Biochemist: The target is a putative endonuclease from Bacteroidota: MKTLGTHNYYVYILTNKYKTVLYTGVTNDLKKRLYWHQNPEAIDKNFTFRYKCFFLIYFELFADIDTAIAREKQIKGWIRSKKDNLINEFNPKWKFLNDEI

The starting minibinder is: QSEEMDRLIERLLREQRELQRQIREIREAAGGKETEELAALNVEPNFTEEDLRNPDMMREAKEIFKNLAAAIRRYLLQ

Structure prediction before any mutation:
Amino acid sequence: MKTLGTHNYYVYILTNKYKTVLYTGVTNDLKKRLYWHQNPEAIDKNFTFRYKCFFLIYFELFADIDTAIAREKQIKGWIRSKKDNLINEFNPKWKFLNDEI
Amino acid sequence: QSEEMDRLIERLLREQRELQRQIREIREAAGGKETEELAALNVEPNFTEEDLRNPDMMREAKEIFKNLAAAIRRYLLQ
Repeated sequence: MKTLGTHNYYVYILTNKYKTVLYTGVTNDLKKRLYWHQNPEAIDKNFTFRYKCFFLIYFELFADIDTAIAREKQIKGWIRSKKDNLINEFNPKWKFLNDEI
Repeated sequence: QSEEMDRLIERLLREQRELQRQIREIREAAGGKETEELAALNVEPNFTEEDLRNPDMMREAKEIFKNLAAAIRRYLLQ
């Protein structure tokens, strides 16, 4: 059902400079979304800007939007240790990945 | 001094765990539904004990915890 060579959706996790706040999101254009987080139209509605969560530490690709949304909701429901394990397996140094996408 | 700082850090870490629990319970009760009120709860604090020994990070944690507690209160009172 899904095309394996086409990945139109990202589930991603951002953090602040000190890695003390996490934000989980979903988007169809990660580069544009990261820019938007740093340059919001309305500051009161952009919580990543408020908490300076500009740094990408995890992402996961999906061909299907419904699957990506379900994954985002799953991750948002996890306790801290489970999210930490996900990030540690993918990005053990918690390196900021913004320039690698 | 040192004991007072340790007690403060322990209290903040306990508050963080409570906030994390409340946010998780709210999102579970919402069943995947997304609203503007729930969007304020999309950020999650992730401070460690070592982080909180840094005065700048402790100040930031207190501010974030205050804001999240207020957002939880607003959601629950609607």

Structural biologist: All structures and binding outcomes here are predictions, unsupported by any experiment.

Biochemist: What does A39Q do in the binder's second helix?

Structural biologist: The model finds this mutant about as likely to bind, so we keep the starting design. That design has no reliable placement on the target, and Gln39 makes no consistent contact.

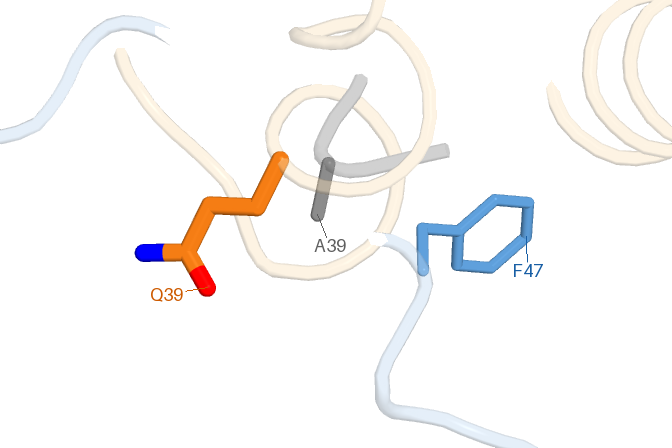
A39Q near target Phe47, with the old side chain gray, the new one orange and target residues blue. The close-ups each come from a single predicted structure, whose polar contacts are dashed; a bond that most other predictions lack is treated as absent in the text.

Biochemist: How about E44D with E60D?

Structural biologist: Far more likely to bind, by the model, making this the best design so far. The binder now has a defined placement. Its loop residue Asp44 forms backbone hydrogen bonds with target Leu22 and Arg80, rests against Arg80 and makes a salt bridge with Lys83. Asp60, in helix four, only grazes target Tyr18. The shorter acid at 44 may suit that basic patch, but neither edit is isolated.

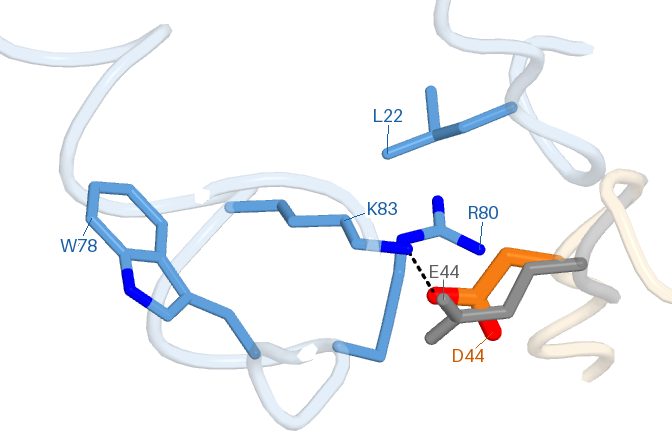
E44D with target Leu22, Trp78, Arg80 and Lys83.

Biochemist: And the loop edits E34K and P45E?

Structural biologist: Binding is predicted to be far less likely. Binder Glu34 has a salt bridge with target Lys76, whereas Lys34 merely brushes Glu72 and Lys73. Binder position 45 makes little contact either way. Reversing a charge could hurt, as could losing proline's rigidity.

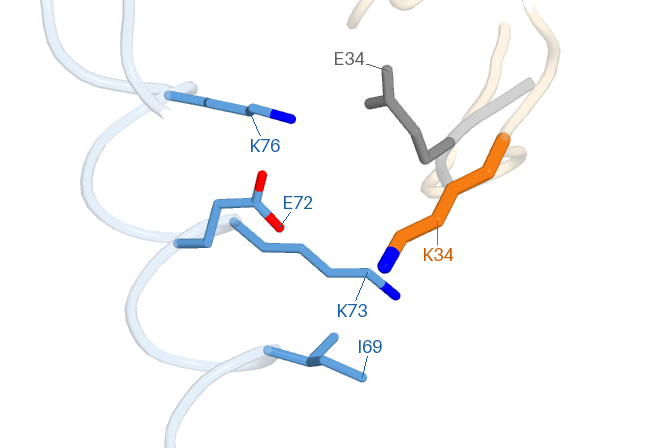
E34K with target Ile69, Glu72, Lys73 and Lys76.

Biochemist: What about G32M and F47L, also in loops?

Structural biologist: The model rates that mutant far less likely to bind. Binder Met32 lies against target Lys73 but lacks glycine's backbone hydrogen bond to it. The binder's Phe47 covers target Thr20 and Val21, while the smaller leucine keeps only Thr20. Either loss might matter.

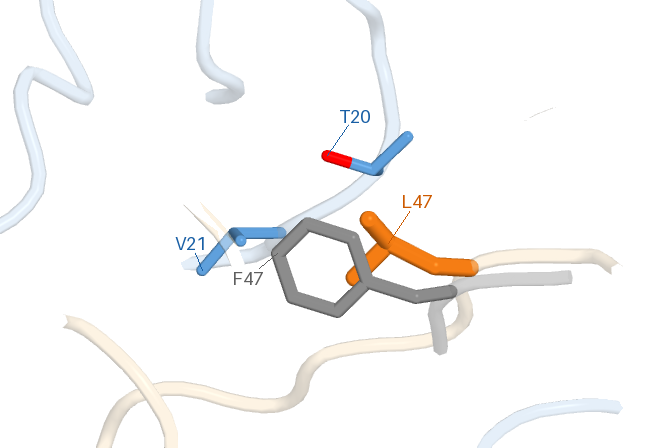
F47L beside target Thr20 and Val21.

Biochemist: And F47Y alone?

Structural biologist: More likely to bind, by the model, so it becomes the best design so far. Tyrosine preserves the ring's packing against target Thr20 and Val21 and adds a hydrogen bond to Thr20. An aromatic with a polar tip seems to suit this partly polar loop. Binder Val43 also gains packing against target Val21 and Tyr23, though binder Asn67 loses its hydrogen bond to target Tyr51.

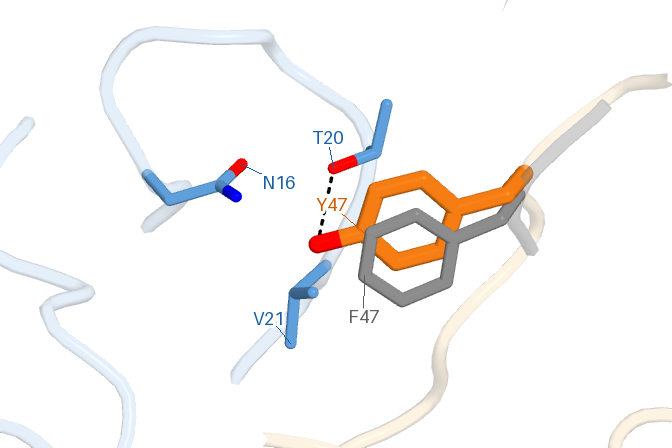
F47Y with target Asn16, Thr20 and Val21.

Biochemist: What happens with A39M and P45R?

Structural biologist: Predicted binding becomes far less likely. Binder Met39 packs against target Phe47, which alanine hardly reaches, and Arg45 stays as peripheral as proline. However, binder Asp60 loses a salt bridge to target Lys52. Arginine might loosen the loop or be unwelcome near target Arg80, but the edits cannot be separated.

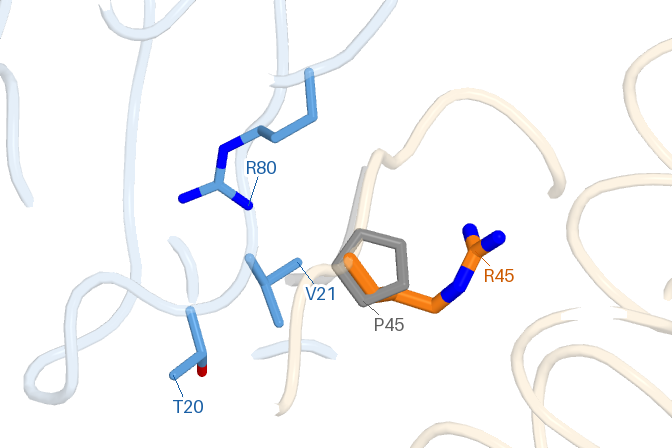
P45R with target Thr20, Val21 and Arg80.

Biochemist: How do A39E and M57V fare?

Structural biologist: The model makes this mutant more likely to bind, and it is now the best design so far. Unlike alanine, binder Glu39 packs against target Tyr23 and Phe47 and hydrogen-bonds to Tyr23. Its length and polar end plausibly suit those rings. In helix four, Val57 retains methionine's contact with target Tyr18. The pair shares the credit, despite lost contacts with target Tyr51 and Lys52.

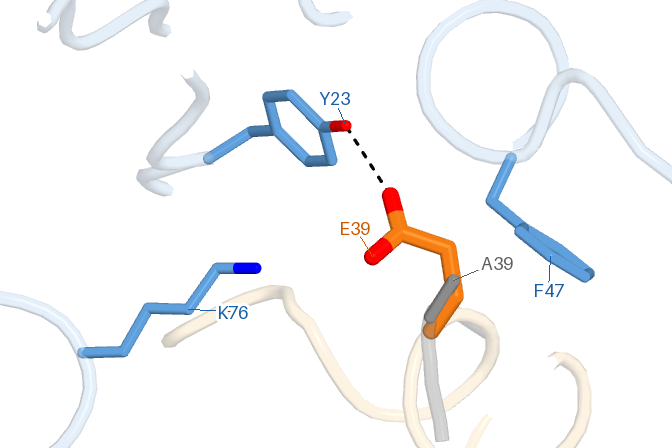
A39E with target Tyr23, Phe47 and Lys76.

Biochemist: What about D56L in helix four?

Structural biologist: Less likely to bind, according to the model. Both aspartate and leucine only skim target Tyr18, and binder Arg24 gains packing against target Ile79, so the contacts do not explain the decline.

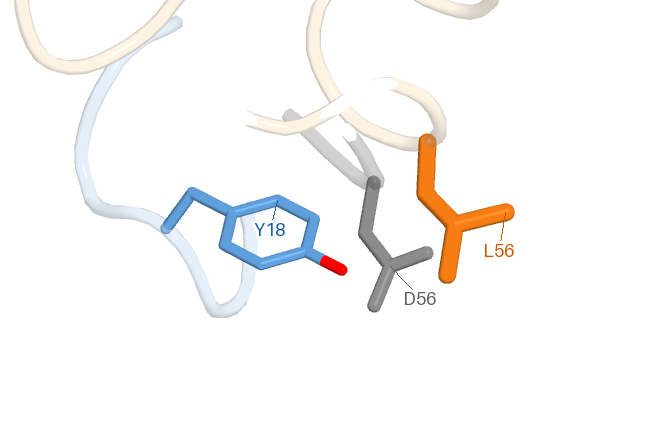
D56L near target Tyr18.

Biochemist: And E36D with Y47Q?

Structural biologist: That mutant is predicted to be far less likely to bind. In helix two, binder Glu36 packs and forms a salt bridge with target Lys45, while the shorter aspartate has no lasting contact. Binder Gln47 hydrogen-bonds to target Thr20 but gives up Val21, suggesting that a hydrogen bond cannot replace the ring.

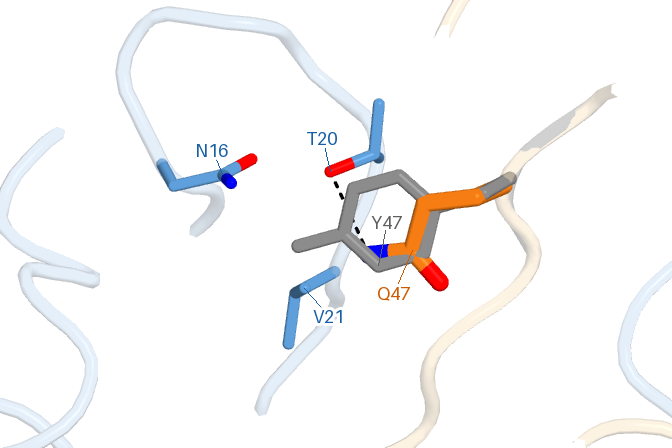
Y47Q with target Asn16, Thr20 and Val21.

Biochemist: What does E36N do by itself?

Structural biologist: The modelled likelihood of binding is essentially unchanged, and the edit is not kept. Asparagine loses the bridge to target Lys45, while binder Asp60 and Leu68 regain contacts with target Lys52 and Tyr51, respectively. The Lys45 bridge thus looks dispensable, which casts suspicion on Y47Q in the previous pair.

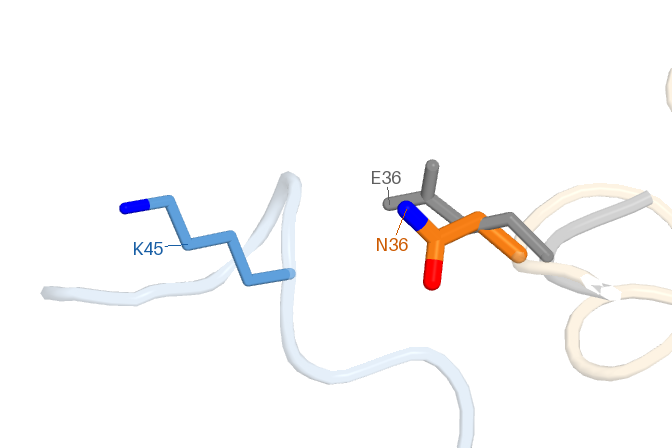
E36N near target Lys45.

Biochemist: How about V43K and P45M in the loop?

Structural biologist: Far less likely to bind, by the model, which can no longer place the binder reliably. Binder Val43 normally sits against target Tyr51. Putting a charge there may spoil a hydrophobic contact, and replacing proline may unsettle the loop.

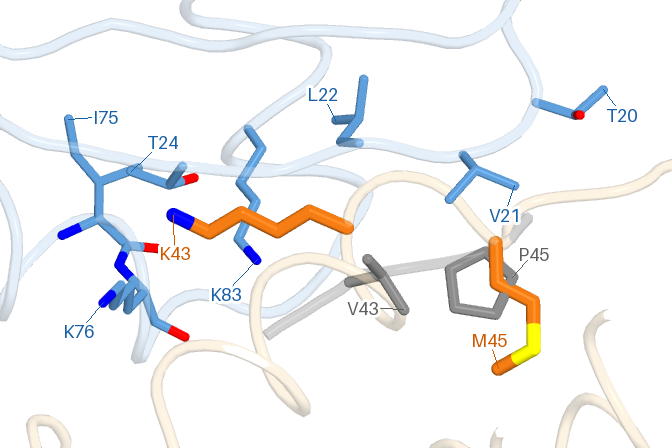
V43K and P45M overlaid on the earlier design's pose, with target residues including Thr20, Val21, Leu22 and Lys76.

Biochemist: And A40F with D56I?

Structural biologist: About equally likely to bind in the prediction, so neither is carried forward. In helix two, binder Ala40 nestles against target Phe47, whereas the bulky phenylalanine only brushes Tyr51. Binder Ile56, like aspartate, hardly meets target Tyr18. The extra hydrophobic surface apparently finds little to cover.

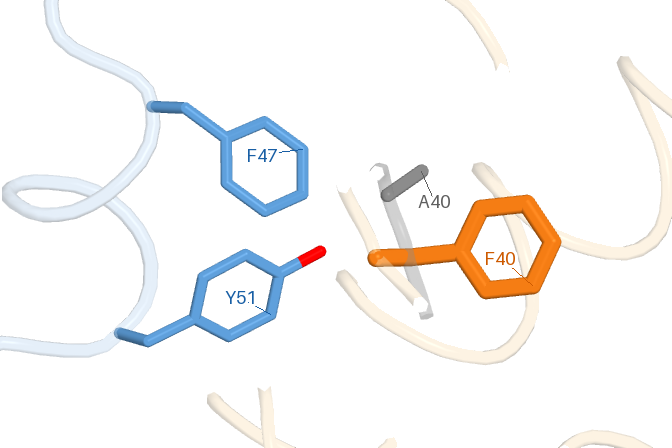
A40F with target Phe47 and Tyr51.

Biochemist: What about L77A in helix four?

Structural biologist: The model sees binding as about equally likely, and leucine stays. Neither side chain consistently touches the target, and the contacts that appear elsewhere, at target Arg50 and Tyr51, bring no evident net benefit.

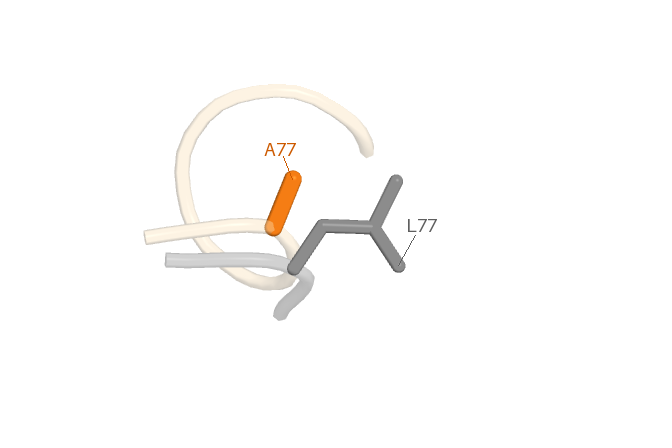
L77A, with no target residue close enough to draw.

Biochemist: And the loop edit N42V?

Structural biologist: By the model, it is far less likely to bind. Binder Asn42 lies against target Tyr23 and Lys76 and hydrogen-bonds to the backbone of Thr24. Valine keeps only the Tyr23 contact. Its side chain cannot form hydrogen bonds, so this single edit suggests that the amide is an important anchor.

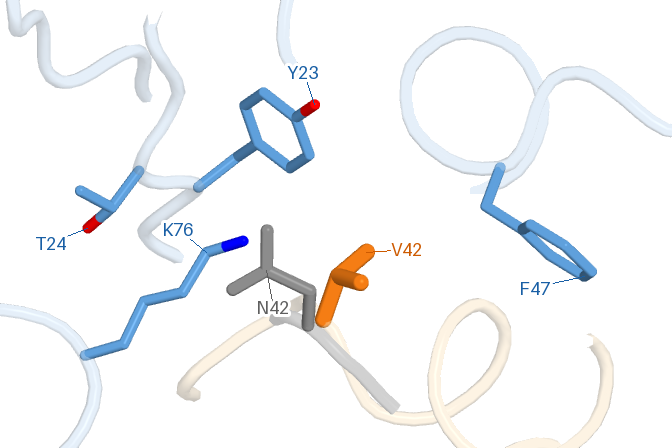
N42V with target Tyr23, Thr24, Phe47 and Lys76.

Biochemist: What comes of G32R with E34F?

Structural biologist: Binding is less likely in the model. Binder Gly32's backbone hydrogen bond to target Lys73 disappears, as does Glu34's salt bridge to target Lys76, and neither replacement finds a stable partner. New salt bridges from helix four to target Lys52 apparently fail to compensate.

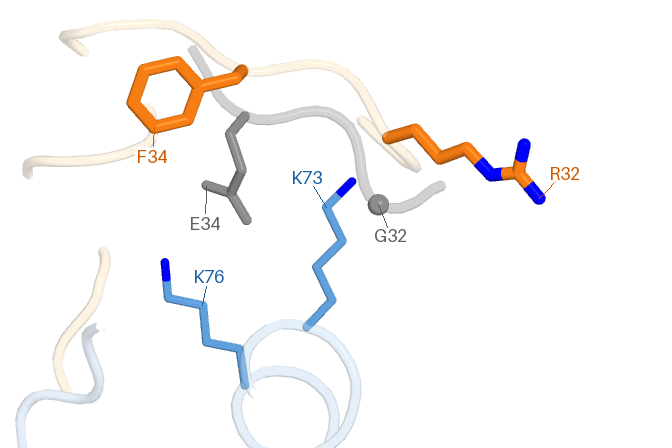
G32R and E34F with target Lys73 and Lys76.

Biochemist: And N42V combined with D44N?

Structural biologist: Far less likely to bind, the model says, with no dependable placement. N42V alone is already damaging but still leaves a defined complex. Neutralizing binder Asp44 would also remove its salt bridge to target Lys83, which may explain the difference.

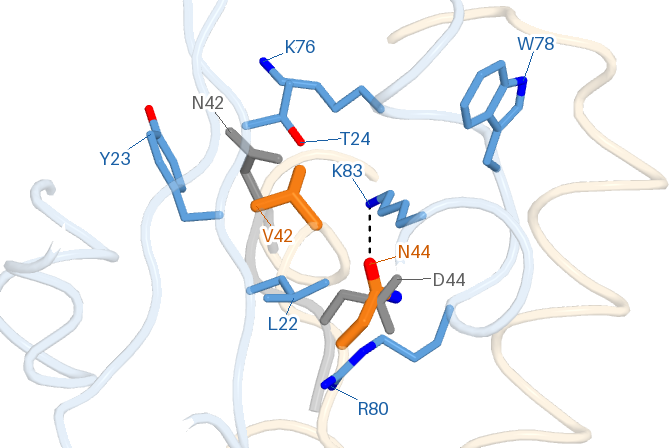
D44N and N42V with target residues including Leu22, Tyr23, Thr24, Arg80 and Lys83.

Biochemist: How about Y47R with I64L?

Structural biologist: The prediction is that it is far less likely to bind, and its placement is uncertain. Before the edits, binder Tyr47 covers target Thr20 and Val21, and Ile64 in helix four meets target Tyr51. Arginine may replace the ring poorly, and leucine's different branching could also matter.

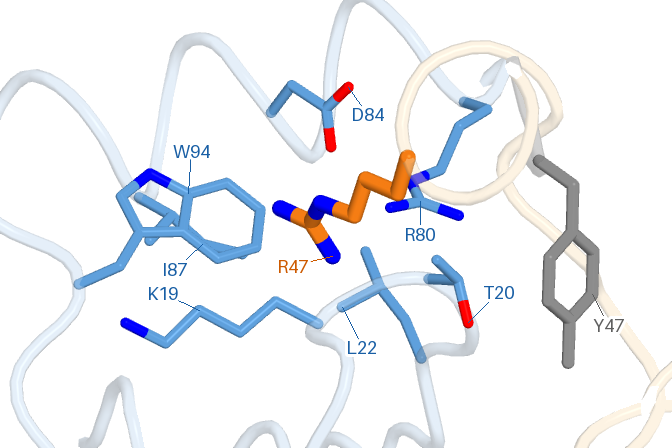
Y47R overlaid on the earlier design's pose, with target residues including Lys19, Thr20, Leu22 and Arg80.

Biochemist: Which design is best overall?

Structural biologist: The one carrying A39E, E44D, F47Y, M57V and E60D, which the model finds far more likely to bind than the start: QSEEMDRLIERLLREQRELQRQIREIREAAGGKETEELEALNVDPNYTEEDLRNPDVMRDAKEIFKNLAAAIRRYLLQ

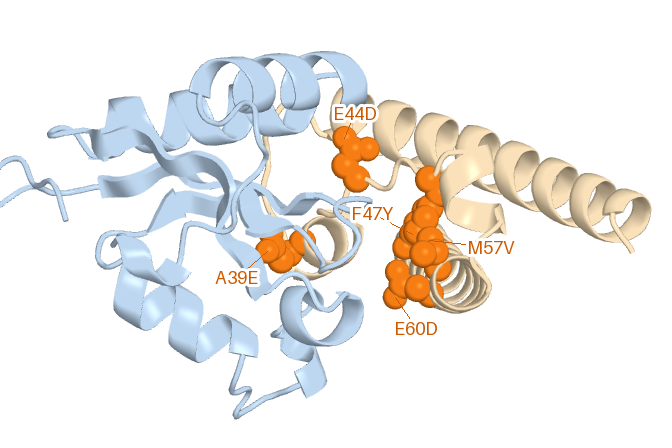
The final complex, with the target pale blue, the binder pale orange and side chains that differ from the start as orange spheres.

Biochemist: So what does this target want from a binder?

Structural biologist: The predictions favor a binder loop hydrogen-bonded along the target's backbone, with Asn42 meeting target Thr24, Asp44 meeting Leu22 and Asn46 meeting Thr20. They favor an amide at binder position 42, a short acid at 44 facing target Arg80 and Lys83, and an aromatic at 47, preferably tyrosine, over target Thr20 and Val21.

Around that loop, the favored design sets Glu39 against target Tyr23 and Phe47, Gly32 and Glu34 against target Lys73 and Lys76, and hydrophobic Val43 and Ile64 against target Tyr51, with Val57 on target Tyr18. Binder positions 36, 40 and 77 tolerate some change.

The predictions argue against valine at 42 and leucine at 56. They also discourage losing the ring at 47, replacing Gly32 or Pro45, removing the acid at 34 or 44, and putting lysine at 43, although those warnings rest on paired edits.